# Mutating a nanobody against a Marchantiales DM2 domain-containing protein

A loop arginine stood out in the modelled binding site of the target, a DM2 domain-containing protein from Marchantiales. Its long, positively charged side chain could support packing, hydrogen bonds and salt bridges at once. Every structure here was computed, and each effect on binding reflects a prediction model's assessment of the interface rather than a measurement.

Target sequence: MVLPAVKAAAAAAAKAAKKAAPKVPKAPGAVGSHGLTKAFTVSPALKKFVGTAEISRTETMKKLWAYIKDKNLQDPMAKREIVCDETLKQLFPEKERINFLEIPRLLSAHFPKKGQS

Starting nanobody (VHH): QVQLVESGGGLVQAGGSLRLSCAASRSSFKIIIMGWYRQAPGKQRELVADISSDGSTKYADSVKGRFTIARDNAKNTAYLQMNSLKPEDTAVYYCNAMVEDEYIQGLWGQGTQVTVSS

Numbering runs sequentially along each chain, not by an antibody scheme. The arginine, target Arg80, initially met binder Ile33 in CDR1, Asp50 in CDR2, and Asn96 and Met98 in CDR3. Binder Asp54, Glu100 and Glu102 paired with target Lys79, Lys69 and Lys62, respectively, while binder Tyr103 and Ile104 lay against target Trp65.

Each trial mutated the baseline, meaning the best binder so far.

## Trial 1: I33L+E102D+I104P+Q105Y

I33L+E102D+I104P+Q105Y ranked far lower than the start, which remained the baseline. Binder Ile104 had made a backbone hydrogen bond to target Trp65. Proline may have distorted that stretch of CDR3, and the shorter Asp102 may have struggled to reach target Lys62, but no reliable pose emerged.

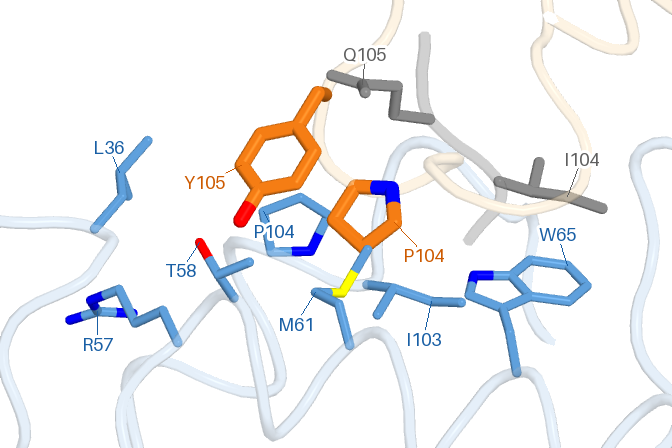
I104P+Q105Y overlaid on the baseline pose near target Met61 and Trp65, with old side chains gray, new ones orange and target residues blue. Throughout, dashed lines are the polar contacts of just the one model drawn; a bond that most other predictions lack is treated as absent in the text.

## Trial 2: D54P+E102P+G106S

D54P+E102P+G106S was a far poorer predicted binder and was dropped. The prolines removed the binder carboxylates that had paired with target Lys79 and Lys62. Lost charge or stiffened loops could have been responsible, although the variant's placement was uncertain.

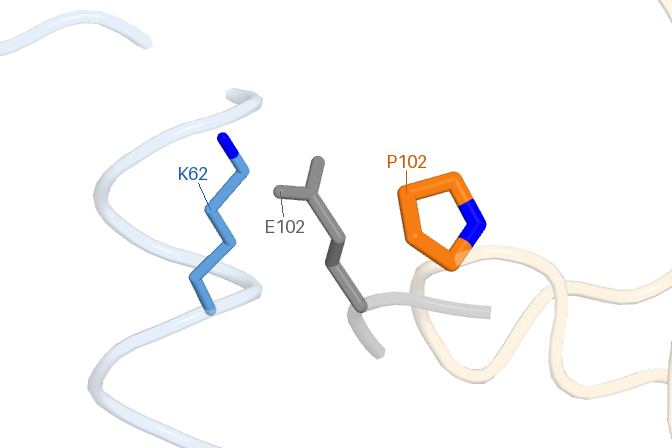
E102P superimposed on the baseline pose beside target Lys62.

## Trial 3: S28T+I33S+S53D

S28T+I33S+S53D ranked higher and became the baseline. In a shifted pose, binder Ser33 hydrogen-bonded to target Arg80, where isoleucine had only packed. Binder Asp53 in CDR2 formed a salt bridge with target Lys79, whereas serine had lacked a stable partner. Both changes plausibly suited this basic loop, though neither was tested alone. Binder position 28 made no lasting contact before or after.

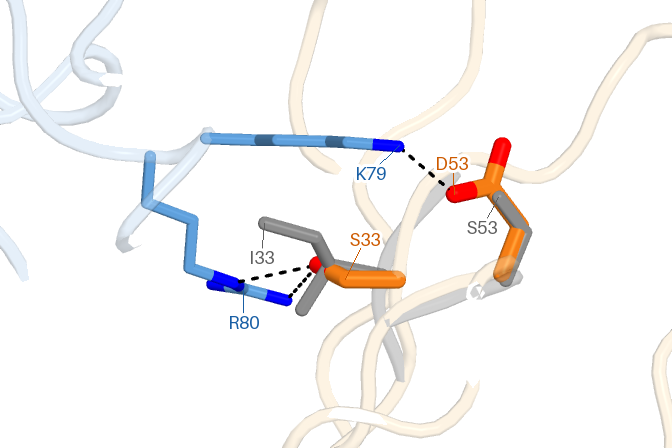
I33S+S53D beside target Lys79 and Arg80, with the old binder overlaid on the new pose.

## Trial 4: N96S+I104L

N96S+I104L was predicted to diminish binding greatly and was discarded. Binder Asn96 had hydrogen-bonded to target Arg80 and rested against target Leu101. Serine may have been too short for that role, while leucine may have fitted target Trp65 and Phe100 less neatly than isoleucine. There was no dependable pose to check.

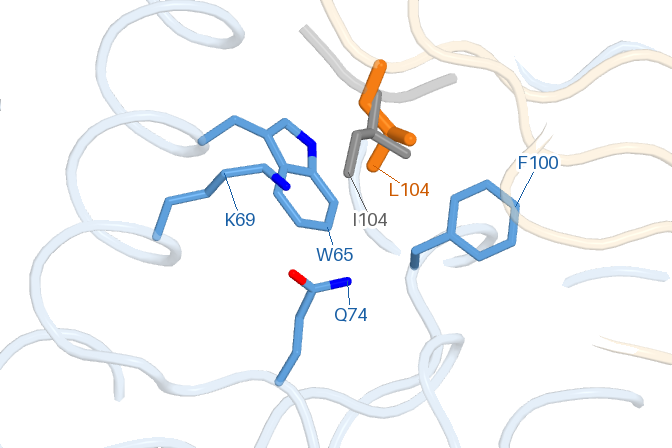
I104L placed on the baseline pose near target Trp65 and Phe100.

## Trial 5: M98I+Y103L+Q105M

M98I+Y103L+Q105M had much lower predicted affinity and was not kept. Binder Tyr103 had spanned target Thr58, Met61, Lys62 and Trp65, but leucine retained only Lys62, suggesting that this helix favored a broad ring. Binder residue 98 traded target Lys79 for Leu101, and residue 105 stayed peripheral. The shifted pose added packing elsewhere but lost binder Ile104's backbone hydrogen bond.

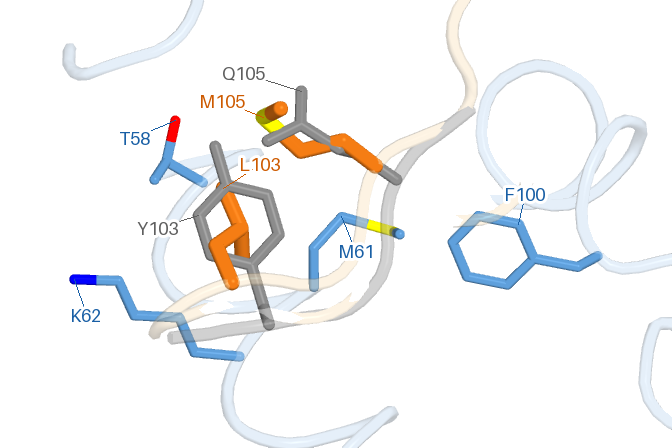
Y103L+Q105M near target Met61, Lys62 and Phe100, with the old binder overlaid on the new pose.

## Trial 6: I32V+D53R+E100R

I32V+D53R+E100R ranked far lower, leaving the baseline unchanged. Arginines replaced the binder acids paired with target Lys79 and Lys69, and valine shortened a CDR1 side chain that had touched Lys79. Charge repulsion was a plausible cause, although the complex could not be modelled reliably.

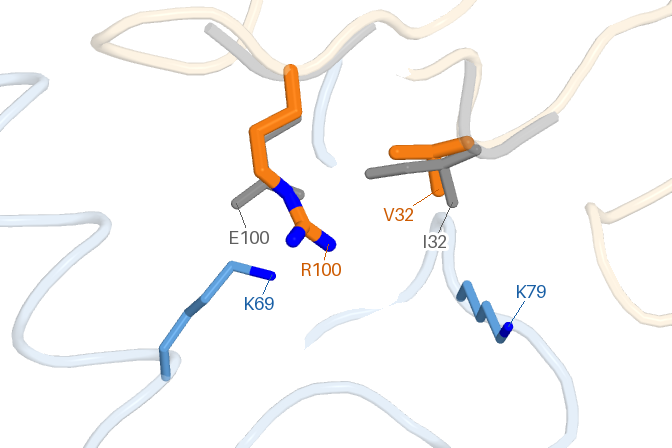
I32V+E100R overlaid on the baseline pose beside target Lys69 and Lys79.

## Trial 7: D50W+K58D+N96I+Q105V

The predicted effect of D50W+K58D+N96I+Q105V was strongly negative, so it was set aside. Binder Asp50 and Asn96 had offered target Arg80 a salt bridge and hydrogen bonding, which the hydrophobic replacements were unlikely to reproduce. Binder positions 58 and 105 had made little or no contact. The new arrangement was unresolved.

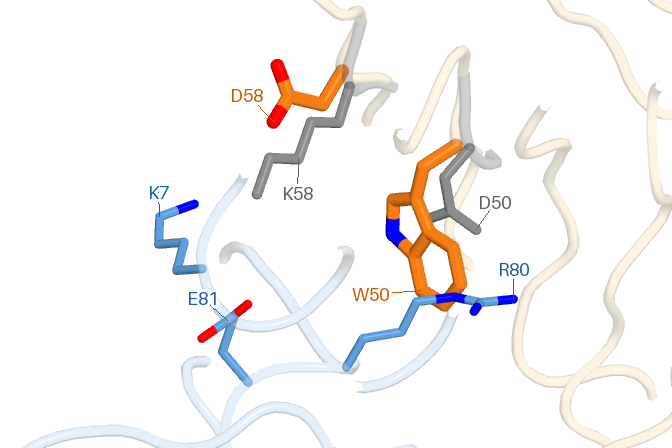
D50W+K58D superimposed on the baseline pose near target Arg80 and Glu81.

## Trial 8: E102N+I104V+G106F

E102N+I104V+G106F was a much poorer predicted binder and was dropped. Binder Phe106 reached target Arg80, Phe100 and Leu101, where glycine had made scant contact. However, Asn102 lost the salt bridge to target Lys62, and Val104 lacked the backbone hydrogen bond to target Trp65. The added ring may have displaced CDR3, at a cost that new contacts elsewhere did not offset.

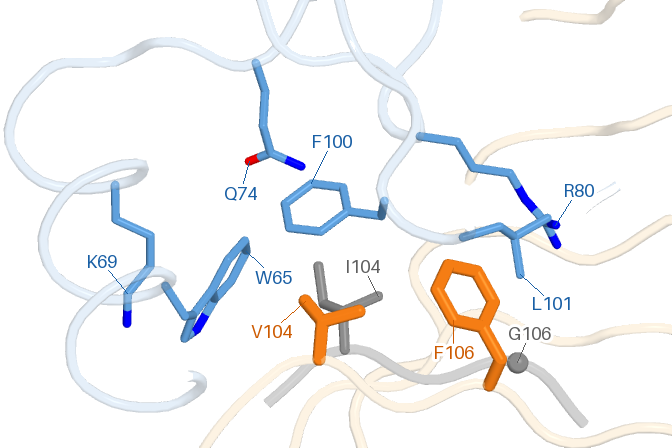
I104V+G106F among target Trp65, Arg80, Phe100 and Leu101.

## Trial 9: N96T+G106R

N96T+G106R ranked far lower and was discarded. Threonine removed the binder amide beside target Arg80, while arginine introduced bulk and charge where glycine had grazed the hydrophobic target residues Phe100 and Leu101. Either could have hurt, and the pose was too uncertain to interpret.

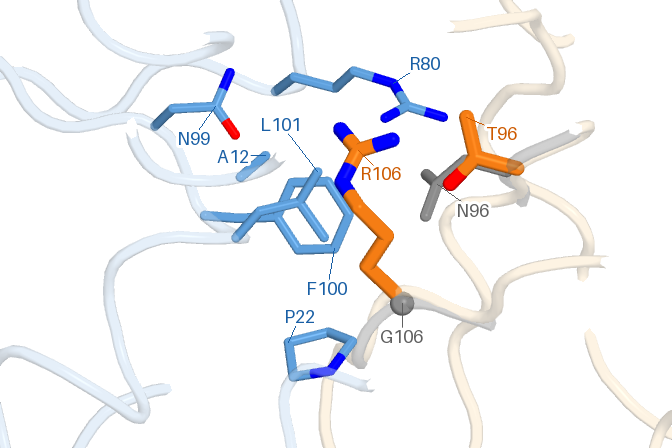
N96T+G106R placed on the baseline pose near target Arg80, Phe100 and Leu101.

## Trial 10: E102Y+Y103F

Predicted affinity was far lower for E102Y+Y103F, so the baseline stood. The binder gave up the charge that had paired with target Lys62 and the hydroxyl on its helix-facing ring. Keeping position 103 aromatic was not enough in this combination, which yielded no trustworthy pose.

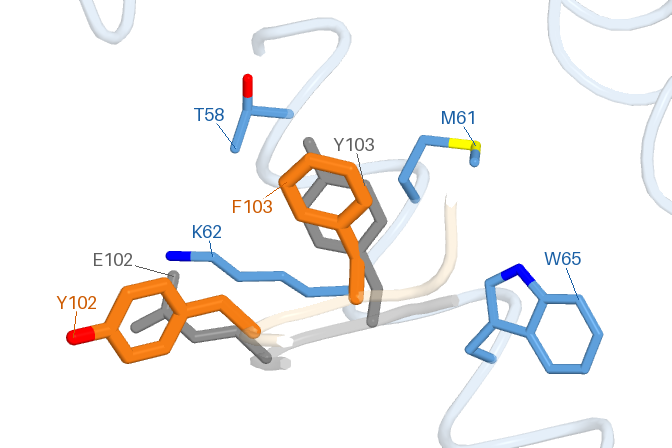
E102Y+Y103F overlaid on the baseline pose against target Thr58, Met61, Lys62 and Trp65.

## Trial 11: D54W+E100R+E102L+G106F

D54W+E100R+E102L+G106F was predicted to diminish binding sharply and was not retained. It removed acidic partners of target Lys79, Lys69 and Lys62 and replaced binder Gly106 with a bulky ring. A poorer charge match probably contributed, though the new contacts could not be established.

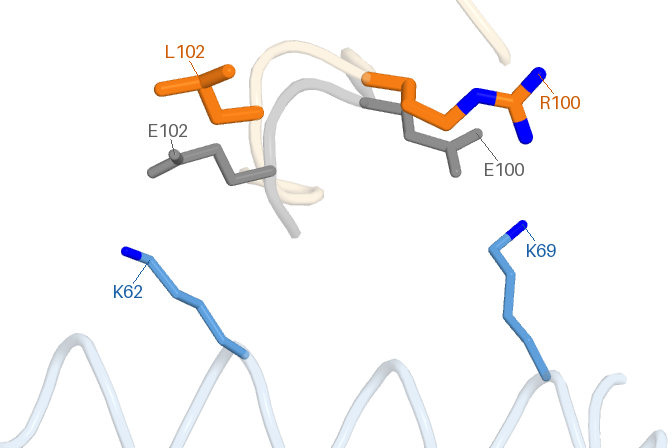
E100R+E102L superimposed on the baseline pose beside target Lys62 and Lys69.

## Trial 12: T28I+S33I+I104L+Q105Y

T28I+S33I+I104L+Q105Y ranked much lower and was dropped. Restoring binder Ile33 exchanged the hydrogen bond to target Arg80 for packing. In the altered pose, binder Leu104 still lay against target Trp65 and Phe100 but lacked the backbone hydrogen bond. These losses may have outweighed binder Glu100's new contacts with Trp65. Binder residues 28 and 105 remained largely disengaged.

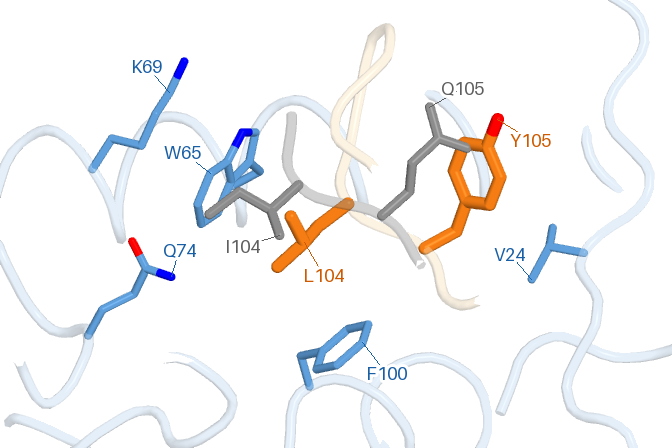
I104L+Q105Y near target Val24, Trp65 and Phe100.

## Trial 13: D54R+K58R+E102D

D54R+K58R+E102D had a strongly negative predicted effect and was set aside. Binder Arg54 reversed a charge facing target Lys79, and Asp102 shortened the partner of target Lys62. These seemed likelier causes than the swap at binder position 58, previously without a stable contact, but the variant could not be placed with confidence.

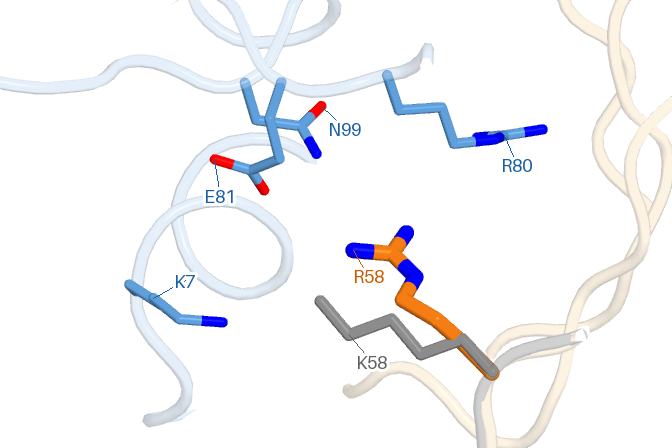
K58R placed on the baseline pose near target Arg80, Glu81 and Asn99.

## Trial 14: T28S+K30S+S33A+D54K

T28S+K30S+S33A+D54K was a far poorer predicted binder and was discarded. As the pose moved, binder Ala33 touched target Arg80 without serine's hydrogen bond, Lys54 forfeited the salt bridge to target Lys79, and Tyr103 left target Trp65. Weaker polar pairing was a likely cause, since binder positions 28 and 30 had no consistent contact in either design.

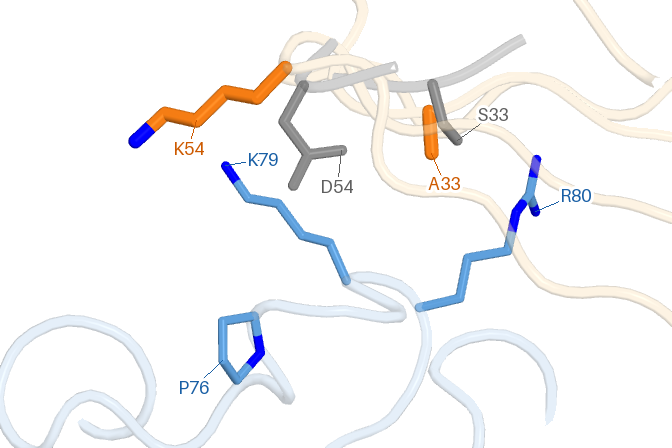
S33A+D54K beside target Pro76, Lys79 and Arg80.

## Trial 15: I32Q+I104V

I32Q+I104V was predicted to boost binding and became the baseline. Binder position 32 exchanged packing against target Lys79 for a hydrogen bond to target Gln74, and the shifted pose brought binder Ser33 against target Arg80. Binder Val104 preserved the packing with target Trp65 and Phe100 and, unlike in trial 8, the backbone hydrogen bond. The new amide may have supplied the gain while valine, beta-branched like isoleucine, maintained the fit, but the two were not separated.

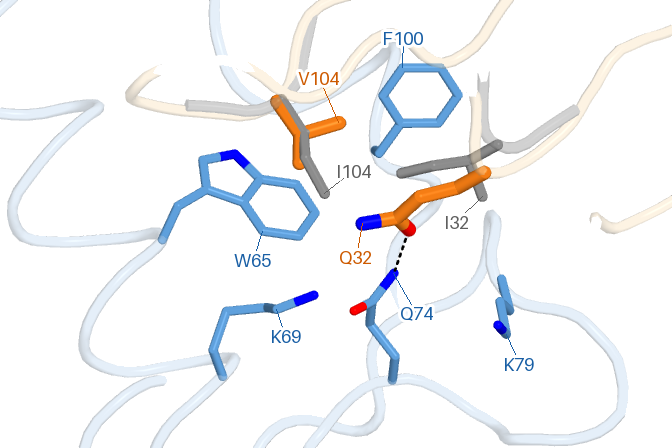
I32Q+I104V among target Trp65, Gln74, Lys79 and Phe100.

## Trial 16: F29S+D54E+E102Q+Q105Y

F29S+D54E+E102Q+Q105Y had higher predicted affinity and became the baseline. Binder Asp54 had by then only grazed target Pro76, whereas the longer Glu54 formed a salt bridge with target Lys79. Binder Gln102 stayed against target Lys62, replacing its salt bridge with a hydrogen bond.

In the adjusted pose, binder residue 105 went from brushing target Phe100 to resting on target Ala27, and binder Tyr103 gained target Pro28. Binder position 29 remained unengaged. Longer reach and broader packing may both have helped, although Q105Y had also appeared in trials 1 and 12, which ranked far lower.

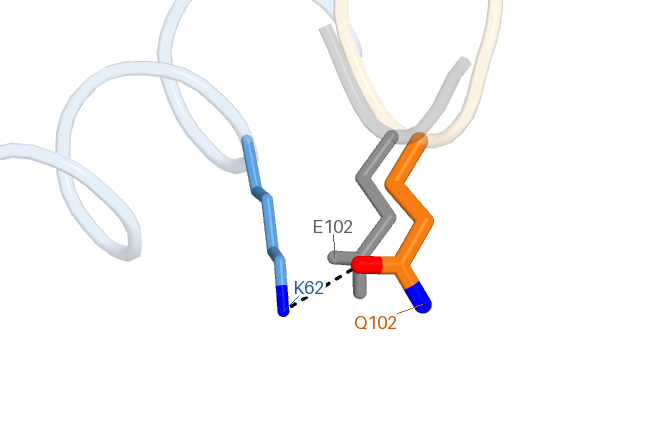
E102Q beside target Lys62, with the old binder overlaid on the new pose.

## Trial 17: M98Q+E100A+G106S

M98Q+E100A+G106S ranked far lower and was dropped. Binder Met98 had nestled against target Lys79, Arg80 and Phe100, a setting perhaps less suited to polar glutamine. Alanine removed the acid facing target Lys69, and serine enlarged binder position 106. Without a reliable pose, the cause stayed open.

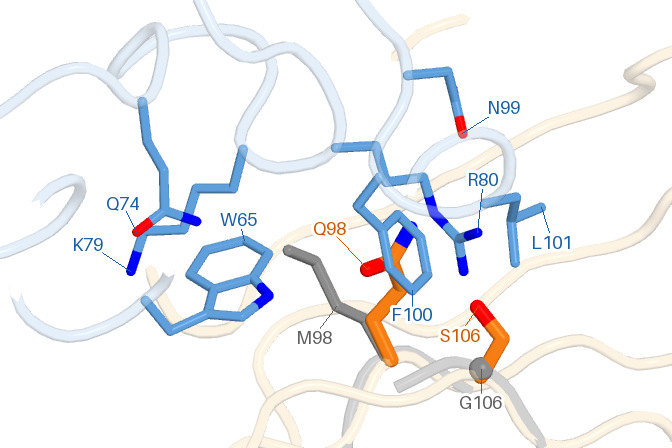
M98Q+G106S overlaid on the baseline pose near target Lys79, Arg80, Phe100 and Leu101.

## Trial 18: V104K+Y105L+G106A

V104K+Y105L+G106A had much lower predicted affinity and was not kept. Binder Lys104 lost valine's contacts with target Trp65 and Phe100. Binder Leu105 moved onto that patch, leaving target Ala27 and also meeting target Met61, Ile103 and Pro104. Binder Ala106 touched target Phe100, while binder Tyr103 lost target Pro28 and Met61. The cost of burying a charge may have driven this rearrangement.

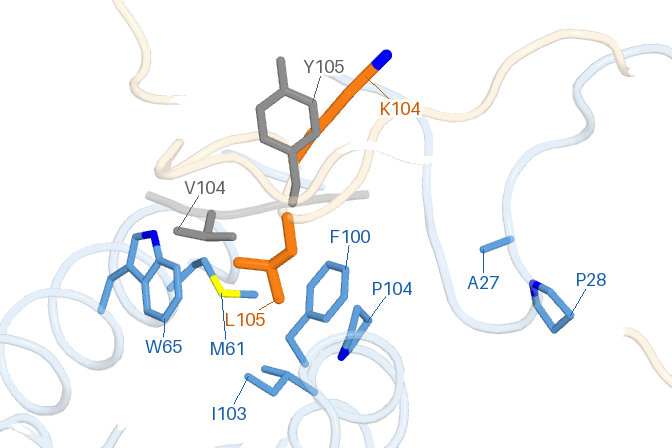
V104K+Y105L near target Ala27, Met61, Trp65 and Phe100.

## The resulting design

The best design overall came from trial 16 and carried S28T+F29S+I32Q+I33S+S53D+D54E+E102Q+I104V+Q105Y. It ranked far higher than the start, and its interface was predicted with confidence.

Final sequence: QVQLVESGGGLVQAGGSLRLSCAASRSTSKIQSMGWYRQAPGKQRELVADISDEGSTKYADSVKGRFTIARDNAKNTAYLQMNSLKPEDTAVYYCNAMVEDQYVYGLWGQGTQVTVSS

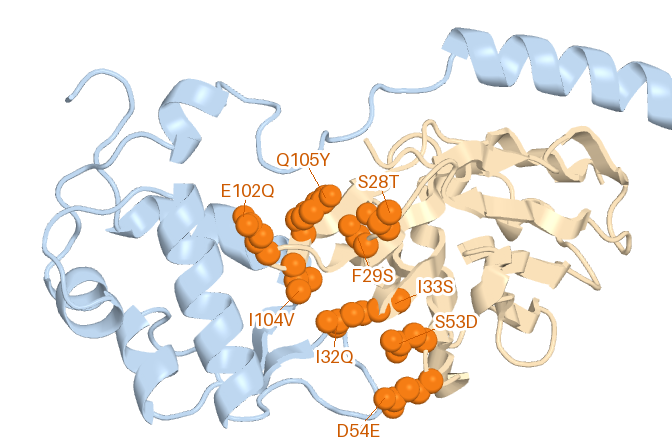
The whole final complex, with the target pale blue, the binder pale orange and side chains that differ from the start as orange spheres.

## What this target wants from a binder

Because mutations always came in groups, preferences at single positions remain inferences. Around target Arg80, the predictions favored polar partners in binder Ser33, Asp50 and Asn96, with Met98 packed alongside. They favored acids at binder positions 53 and 54 for target Lys79 and at 100 for target Lys69, plus an amide at 32 for target Gln74. Facing target Lys62, binder position 102 accepted glutamate or glutamine, suggesting that reach and hydrogen bonding mattered more than charge.

Around target Trp65 and Phe100, the predictions favored binder Tyr103, a beta-branched hydrophobic residue at 104 with its backbone hydrogen bond intact, and Gly106. They disfavored combinations that put positive charges opposite the target lysines, stripped polar partners from target Arg80, introduced proline into the binding loops, or added charge at binder position 104 or bulk at 106.